Side-chain replacements in a nanobody modelled against a PIN-family toxin

The starting design is a nanobody that sits against a largely helical face of its target, a putative PIN-family toxin component of a toxin-antitoxin system from Persicitalea jodogahamensis. It makes contact through all three CDR loops and part of its framework. All structures and binding changes described here come from computer prediction, not from laboratory measurement.

Target sequence: MVIILDTNVLLSALFFKSGLSAAVLNYAILGNEPITSEWLLTEFHTKLNSPAFRKKNRNYHFDEETISRITDFTRHAFKLLTPDNPLPTLCRDPDDNNVLQLAEYGQAHYLITGDKDLLILKNFGSCQIVSPRSFAQLVGIIQ

Starting nanobody sequence: QVQLQESGGGLVQAGGSLRLSCAASGNTSGIYVMGWYRQAPGKEREFVAAINFLDITFYADSVKGRFTISRDNAKNTVYLQMNSLKPEDTAVYYCASGSRRYWGQGTQVTVSS

A model of the two together, with the target as the first chain:
């Protein structure tokens, strides 16, 4: 399956050991085709390095080696696409439209997000928009 | 290229334990996740457990609390400790790696009642 994890799901997966997002990330890598774009990677790294994220999550290892390993991971574990299709205008938030652009361009089967503004759409074309929990239930990771 | 070699399978009585190993060789610098799938006769291959480069682990609900995945950084080896084995755990266990799905040959685990 072609899978997109939004920025907050990916942050949660990499920093919360027992979180459902970590399970979803490991599943997406180990048997599927996770995709990304430069826009989505830039959003991830901007949030990862933001003072607000670092302050809220100060119990995590933000040392230079850990950040370097995460940066290497995000650059290599995902299929990097360069969308050239028109940007959707469906969402008020421009950031959400960029994720939908990737979903259309990459012919994604699933967009995994906790964002309620995306989840309320239920799908975008053939791409299903699901929470980490709904995805985990769908693929049999949890009951 | 990555080669995966499983070992440690066998026959065990219900309630017993086994430890599976998966050694990775070749170009292992790009391995971010390793894990285990299993396939019982007449069933589709199912996810069992995974561990990533940050030592974050995940388990299928059917094995949670009974199975433990770990890795040895120095040997590029992943282990699956299987405790409290049940007859429904009988399957061929496959080691897997990466988004391109490198697979081992499989190792048979048989749990007798």
């Amino acid at each position: 399956m072609v899978i997109i994890l939004d920025t907050n799901v990916l942050l949660s997966a990499l920093f919360f050991k027992s979180g459902l997002s970590a399970a979803v990330l490991n599943y997406a890598i180990l048997g599927n085709e996770p995709i990304t774009s430069e826009w989505l990677l830039t959003e991830f790294h901007t949030k990862l390095n933001s003072p607000a994220f670092r302050k809220k999550n100060r119990n995590y290892h933000f040392d230079e080696e850990t950040i370097s390993r995460i940066t290497d991971f995000t650059r290599h574990a995902f299929k990097l696409l360069t969308p050239d299709n028109p940007l959707p205008t469906l969402c008020r938030d421009p950031d959400d439209n960029n994720v939908l652009q990737l979903a259309e361009y990459g012919q994604a089967h699933y967009l995994i997000t906790g964002d309620k503004d995306l989840l309320i759409l239920k799908n975008f074309g053939s791409c299903q928009i699901v929470s980490p929990r709904s995805f985990a239930q769908l693929v049999g990771i949890i009951q | 290229q990555v080669q995966l070699q499983e070992s440690g399978g066998g026959l065990v009585q219900a309630g017993g334990s086994l430890r599976l190993s998966c050694a990775a060789s070749g170009n292992t610098s790009g391995i971010y996740v390793m894990g285990w799938y299993r396939q019982a006769p007449g069933k589709e291959r199912e996810f069992v457990a995974a561990i990533n480069f940050l030592d974050i682990t995940f388990y299928a609900d059917s094995v949670k609390g009974r199975f433990t995945i770990s890795r040895d950084n120095a040997k590029n080896t992943v282990y699956l400790q299987m405790n409290s084995l049940k007859p429904e755990d009988t399957a061929v266990y496959y080691c897997a790696s990466g988004s391109r799905r490198y697979w081992g040959q499989g190792t048979q685990v048989t749990v007798s009642s």

Residues are numbered sequentially along each chain, not by an antibody scheme. The binder's Val33, Tyr37, Phe47 and Ala96 gather around target Leu30. CDR1 also reaches the helix carrying target Asp72, Phe73 and His76, while CDR2 spans target Lys17, Asn26 and Arg69. Framework Asp61 forms a backbone hydrogen bond with target Ile141. Each variant is built on and compared with the reference, the best design up to that point.

The first variant is p.Tyr32Arg + p.Phe58Gly. In CDR1, Tyr32 hydrogen-bonds to target Asp72 and lies against Phe73, His76 and Ala77; in CDR2, Phe58 rests on target Ala23 and Ile141. Predicted affinity is much higher, and the variant becomes the reference. Arg32 forms a salt bridge with Asp72 and a hydrogen bond to His76, while Gly58 only grazes the target and binder Ala50 gains a backbone hydrogen bond to target Asn26. Charge pairing and a closer approach of CDR2 may both contribute, but their shares cannot be separated.

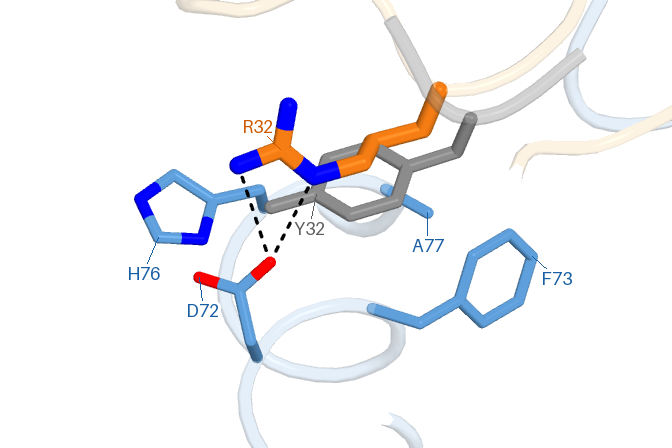
The p.Tyr32Arg site with target Asp72, Phe73, His76 and Ala77, showing the old side chain in gray, the new one in orange and target residues in blue. Here and below, any dashes link polar atoms that lie close in one sampled model; the description keeps to bonds found in a majority of the models.

The replacement p.Phe53Thr alters a CDR2 residue that now holds target Arg69 only by a backbone hydrogen bond. It is predicted to be advantageous and is carried forward. Thr53 keeps that bond, and binder Thr57 gains a backbone hydrogen bond with target Lys17. Shedding an idle ring probably lets the loop settle better.

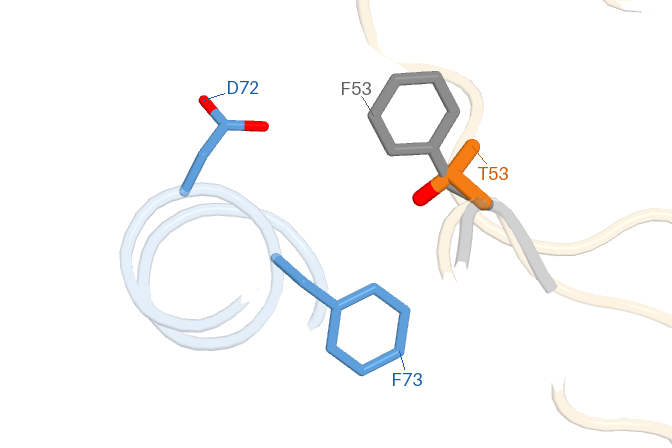
The p.Phe53Thr site beside target Asp72 and Phe73.

In p.Arg32Lys + p.Gly35Asp, both replacements fall in CDR1. Arg32 pairs with target Asp72 and contacts Phe73, His76 and Ala77, whereas Gly35 just brushes target Leu30. The combination is predicted to be severely damaging. No reliable bound arrangement emerges, so contacts offer no explanation. Lysine lacks arginine's flat hydrogen-bonding group, and aspartate brings charge near a hydrophobic residue; either could be responsible.

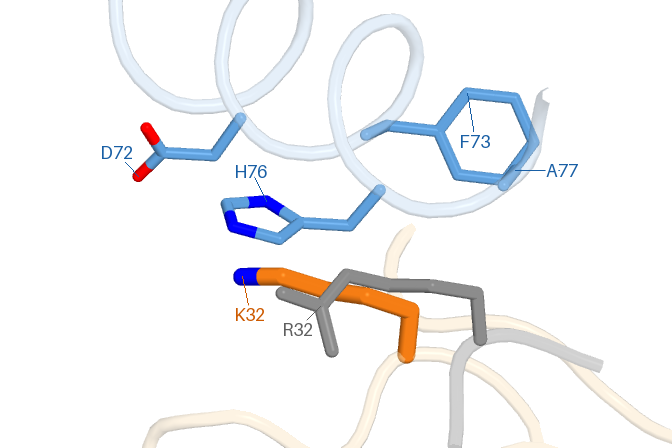
The p.Arg32Lys site with target Asp72, Phe73, His76 and Ala77.

In CDR3, p.Ser99Arg lengthens a residue that scarcely meets target Leu30. Predicted affinity is essentially unchanged, and the reference stands. Arg99 reaches target Pro34, but binder Arg100 loses contact with target Gly31, suggesting an exchange of minor contacts at the rim.

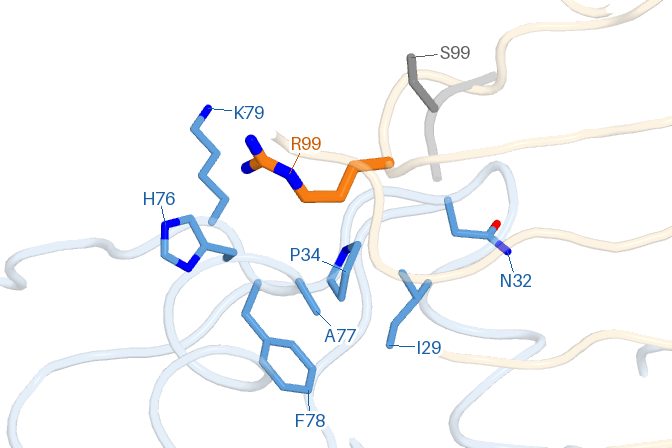
The p.Ser99Arg site with nearby target residues, including Ile29, Pro34, His76 and Ala77.

The CDR1 replacement p.Val33Ala trims a side chain lying against target Asn26, Ile29 and Leu30. It is predicted to be tolerated, without a gain, and is not kept. Ala33 retains only Ile29, so the extra packing of valine appears dispensable.

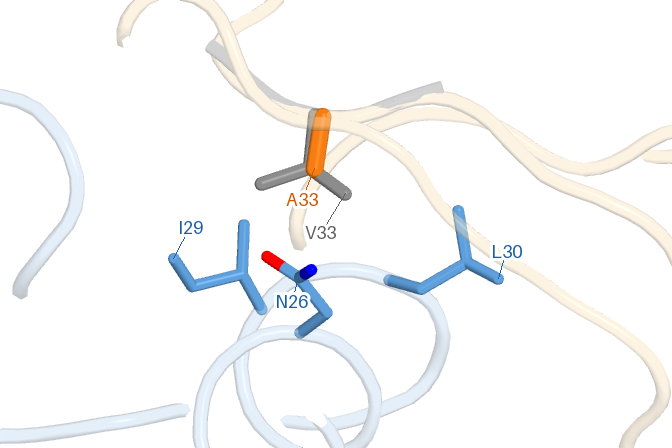
The p.Val33Ala site with target Asn26, Ile29 and Leu30.

The variant p.Thr57Pro + p.Gly58Ile changes adjacent CDR2 residues. Thr57 makes the backbone bond with target Lys17, and Gly58 lightly touches target Ala23 and Asn26. This is a far poorer predicted binder. Pro57 loses the Lys17 bond, Ile58 presses on Ala23 and Asn26, and binder Ala50 loses its hold on Asn26. Crowding by isoleucine is plausible, although this pair alone cannot establish it.

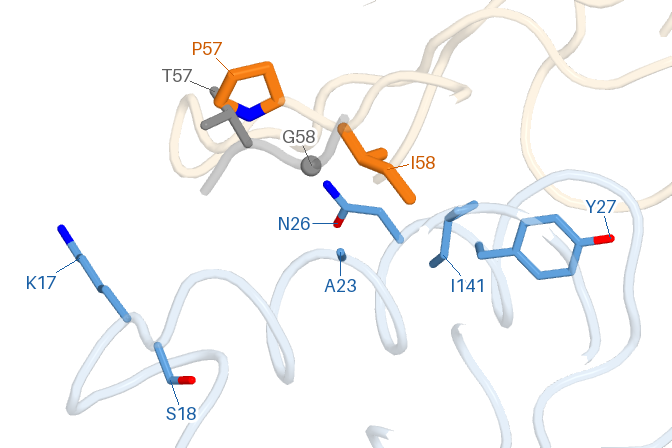
The p.Thr57Pro + p.Gly58Ile sites with target residues including Lys17, Ala23, Asn26 and Ile141.

With p.Val33Ala + p.Arg100Gly, the trimming of Val33, which touches target Asn26, Ile29 and Leu30, is joined by removal of a CDR3 side chain resting on target Gly31. Predicted affinity stays about level, and neither replacement is adopted. Ala33 again keeps Ile29, and Gly100 makes no lasting contact. Arg100 therefore seems to contribute little.

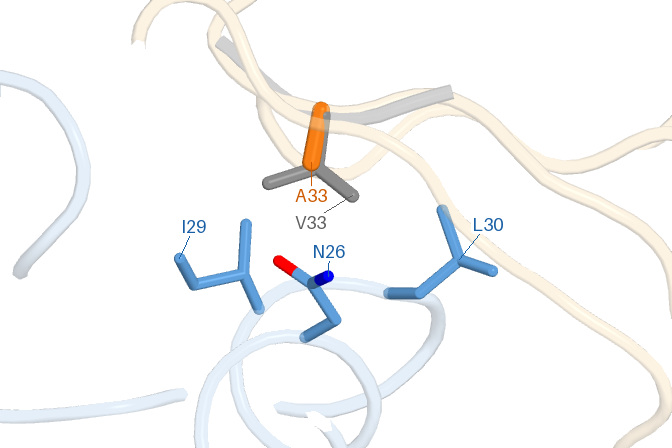
The p.Val33Ala site in this double variant, with target Asn26, Ile29 and Leu30.

The single replacement p.Gly35Thr adds a branched side chain where glycine only skims target Leu30. Predicted affinity is far lower, and the model finds no dependable placement for the binder. There may be no room for a side chain here, either against the target or within the nanobody. That would also suffice to explain the earlier result with Asp35, leaving the effect of Lys32 unknown.

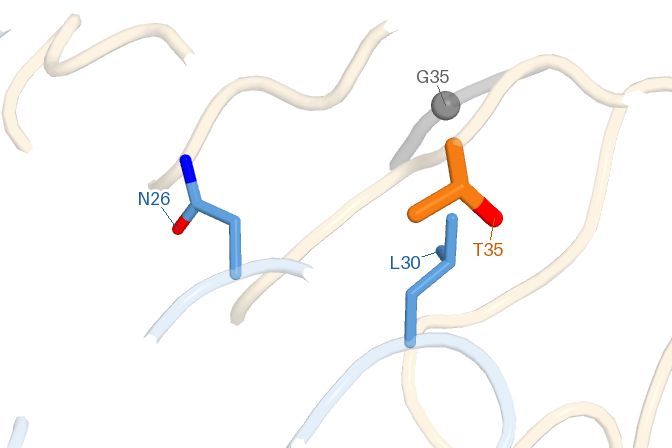
The p.Gly35Thr variant overlaid on the reference pose, with target Asn26 and Leu30.

In CDR2, p.Asn52Asp + p.Leu54Phe replaces Asn52, which hydrogen-bonds to target Asn26 and touches Phe73, and Leu54, which lies against target Arg69, Ile70 and Phe73. The pair is predicted to be tolerated but no better, so the reference remains. Asp52 preserves the contacts of asparagine, and Phe54 keeps those of leucine while adding target Lys17. Binder Ala50 loses its bond to Asn26. The patch apparently accepts a larger hydrophobic group, at least in this pairing.

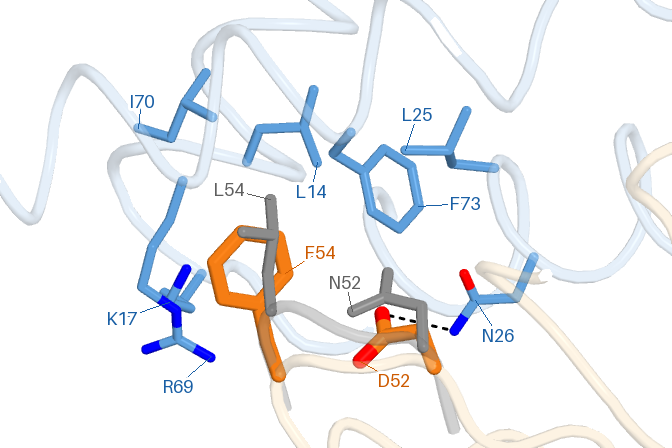
The p.Asn52Asp + p.Leu54Phe sites with target residues including Lys17, Asn26, Arg69, Ile70 and Phe73.

The variant p.Thr53Asp + p.Leu54Glu places acids at Thr53, whose backbone bonds to target Arg69, and at Leu54, which covers target Arg69, Ile70 and Phe73. It is predicted to be strongly damaging. Glu54 forms a salt bridge with Arg69 but gives up Ile70 and Phe73. Asp53 lies against Phe73 without the Arg69 bond, and binder Thr57 loses its bond to target Lys17. The new ion pair probably cannot repay the cost of putting charge on a hydrophobic patch, though neither replacement is isolated.

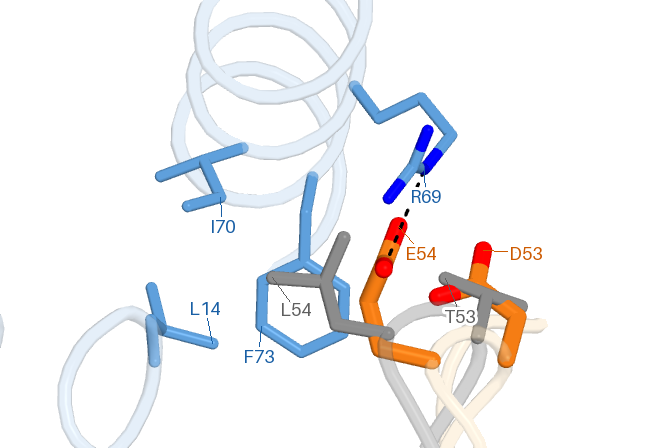
The p.Thr53Asp + p.Leu54Glu sites with target Leu14, Arg69, Ile70 and Phe73.

The replacement p.Gly58Met introduces a long, flexible side chain where glycine hardly meets target Ala23 and Asn26. The result is a much poorer predicted binder. Met58 contacts both residues, as well as target Tyr27 and Ile141, but binder Ala50 parts from Asn26 and binder Ile56 from target Leu14. The side chain seems to prop CDR2 away from the surface despite making contacts of its own.

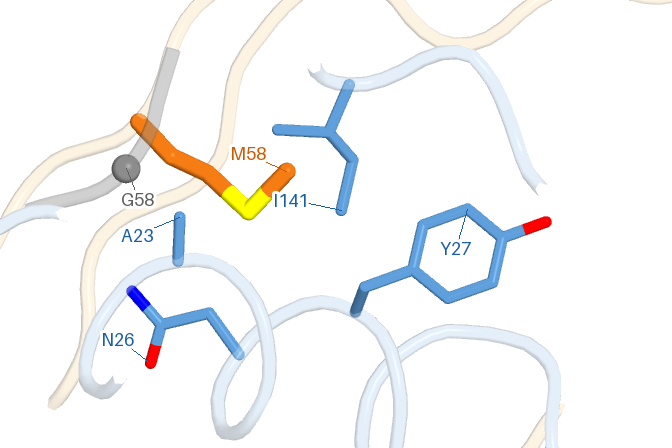
The p.Gly58Met site with target Ala23, Asn26, Tyr27 and Ile141.

In p.Asp55Glu, a CDR2 acid that makes glancing contact with target Arg69 is lengthened. Predicted affinity hardly moves, and the replacement is set aside. Glu55 finds no stable partner, consistent with an exposed position of little influence.

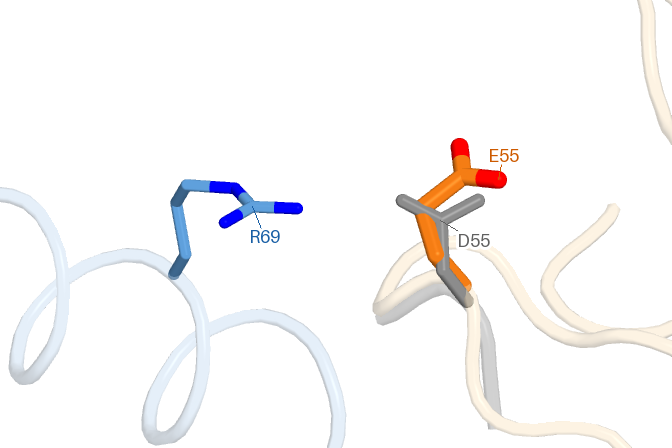
The p.Asp55Glu site beside target Arg69.

The replacement p.Ser99Glu puts an acid in CDR3 where serine brushes target Leu30. It is predicted to be tolerated, with no benefit to carry forward. Glu99 makes no persistent contact. Since charge of either sign has little effect here, the position probably remains largely in solvent.

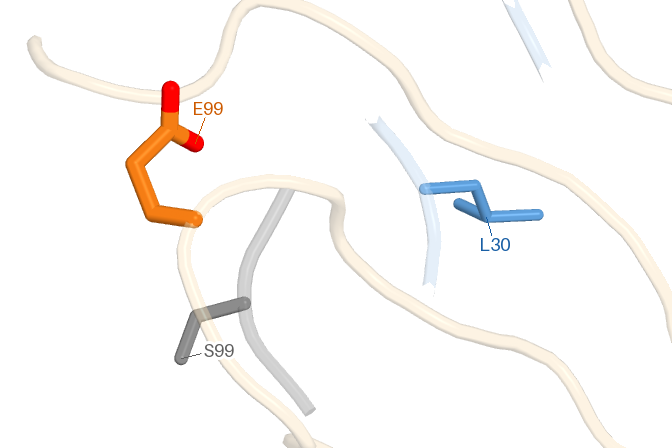
The p.Ser99Glu site beside target Leu30.

Also in CDR3, p.Ala96Arg + p.Ser97Asn changes Ala96, which rests on target Leu30, and Ser97, which only grazes it. The variant is a comparable predicted binder and does not displace the reference. Both new residues meet Leu30 much as the old ones do, and binder Arg100 gains a hydrogen bond to the backbone of target Gly31. This edge seems to have room for larger groups without rewarding them.

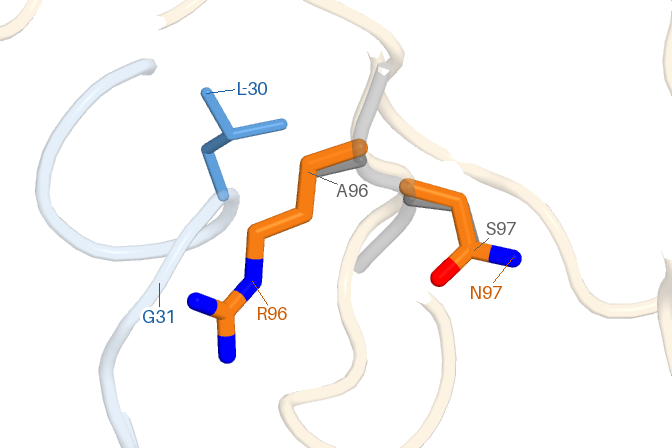
The p.Ala96Arg + p.Ser97Asn sites with target Leu30 and Gly31.

Taken alone, p.Thr57Pro replaces the CDR2 residue whose backbone bonds to target Lys17, while leaving Gly58 in place. Predicted affinity is higher, and this variant becomes the reference. Pro57 gives up the bond and only lightly touches target Ser18, Ala22 and Asn26, so its contacts do not explain the gain. Proline may stiffen the backbone in a shape suited to the target. The result points to isoleucine as the likely liability in the earlier pairing with Ile58.

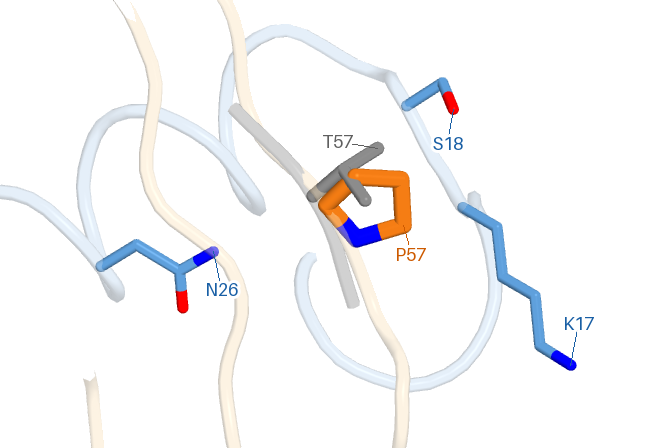
The p.Thr57Pro site with target Lys17, Ser18 and Asn26.

The replacement p.Gly58Ala adds just a methyl group where glycine skims target Ala22, Ala23 and Asn26. It is predicted to be damaging. Ala58 sits against Ala23 and Asn26, and framework Lys64 loses a hydrogen bond to the backbone of target Ser18. Together with the isoleucine and methionine variants, this suggests an approach too close for any side chain, or a backbone shape that favors glycine.

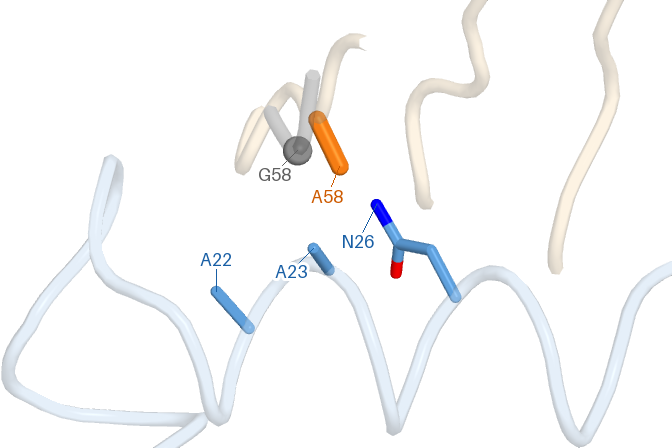
The p.Gly58Ala site with target Ala22, Ala23 and Asn26.

In p.Leu54Val, the CDR2 side chain covering target Arg69, Ile70 and Phe73 is shortened. Predicted affinity is about the same, and leucine is retained. Val54 reaches the same residues, so hydrophobic character seems to matter more than exact size. Binder Arg32 loses its salt bridge with target Asp72 in this model, a caution against treating that bond as essential.

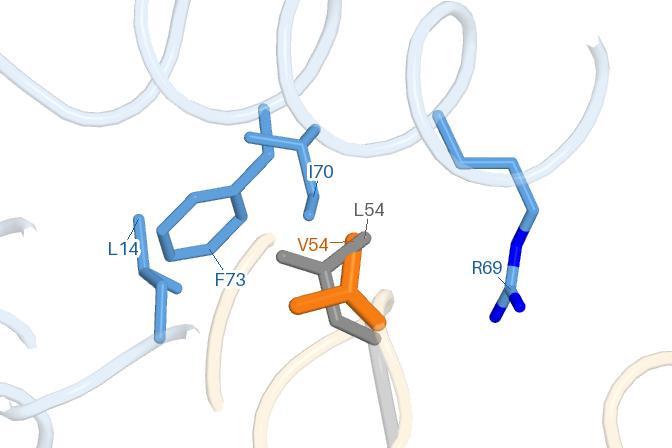
The p.Leu54Val site with target Leu14, Arg69, Ile70 and Phe73.

The CDR3 variant p.Ser97Leu + p.Ser99Val replaces serines that lightly touch target Leu30 and, for Ser99, Ile29. It is predicted to be tolerated but brings no advance. Leu97 still only brushes Leu30, while Val99 meets target Ala77. The added hydrophobic surface probably buries too little to matter.

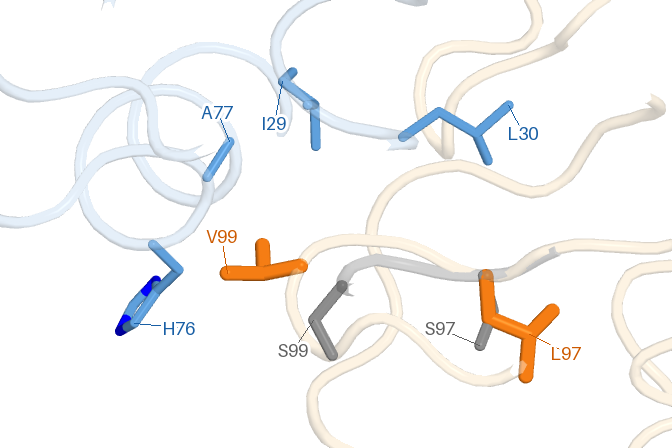
The p.Ser97Leu + p.Ser99Val sites with target Ile29, Leu30, His76 and Ala77, the reference binder overlaid on the variant's pose.

The best design overall is the standing reference, p.Tyr32Arg + p.Phe53Thr + p.Thr57Pro + p.Phe58Gly. It is a far better predicted binder than the starting nanobody, and its interface is modelled with confidence.

Final nanobody sequence: QVQLQESGGGLVQAGGSLRLSCAASGNTSGIRVMGWYRQAPGKEREFVAAINTLDIPGYADSVKGRFTISRDNAKNTVYLQMNSLKPEDTAVYYCASGSRRYWGQGTQVTVSS

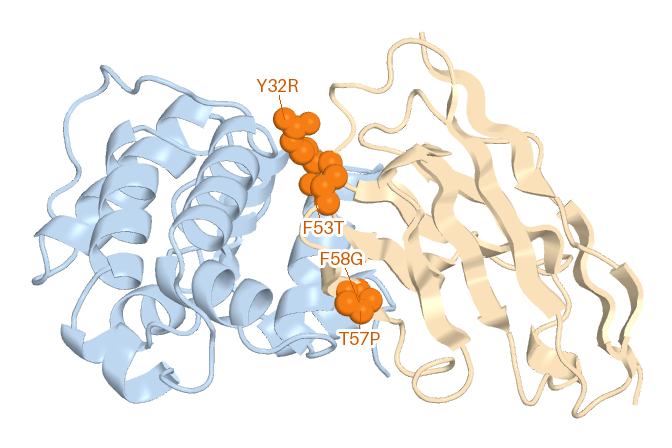
The whole final complex, with the target in pale blue, the binder in pale orange and side chains that differ from the start as orange spheres.

Against this target, the predictions favor a close fit of CDR1 and CDR2 over added bulk. Binder Ala50, Asn52 and Ile56 hydrogen-bond to target Asn26, and Val33, Tyr37, Phe47 and Ala96 surround target Leu30. Around that core, the favored residues are glycine at binder positions 35 and 58, proline at 57 and threonine in place of phenylalanine at 53. Position 54 suits a hydrophobic side chain, from valine to phenylalanine, over target Ile70 and Phe73. Arginine at 32 complements target Asp72 and His76, although its individual benefit is not established.

The predictions disfavor side chains at binder positions 35 and 58, even a methyl group at the latter, and paired acids at 53 and 54, despite the nearby target Arg69. Binder positions 33 and 55 and the tested CDR3 positions accept the replacements tried without a predicted gain. On this surface, a new contact is a poor guide to predicted affinity unless the surrounding loop keeps its fit.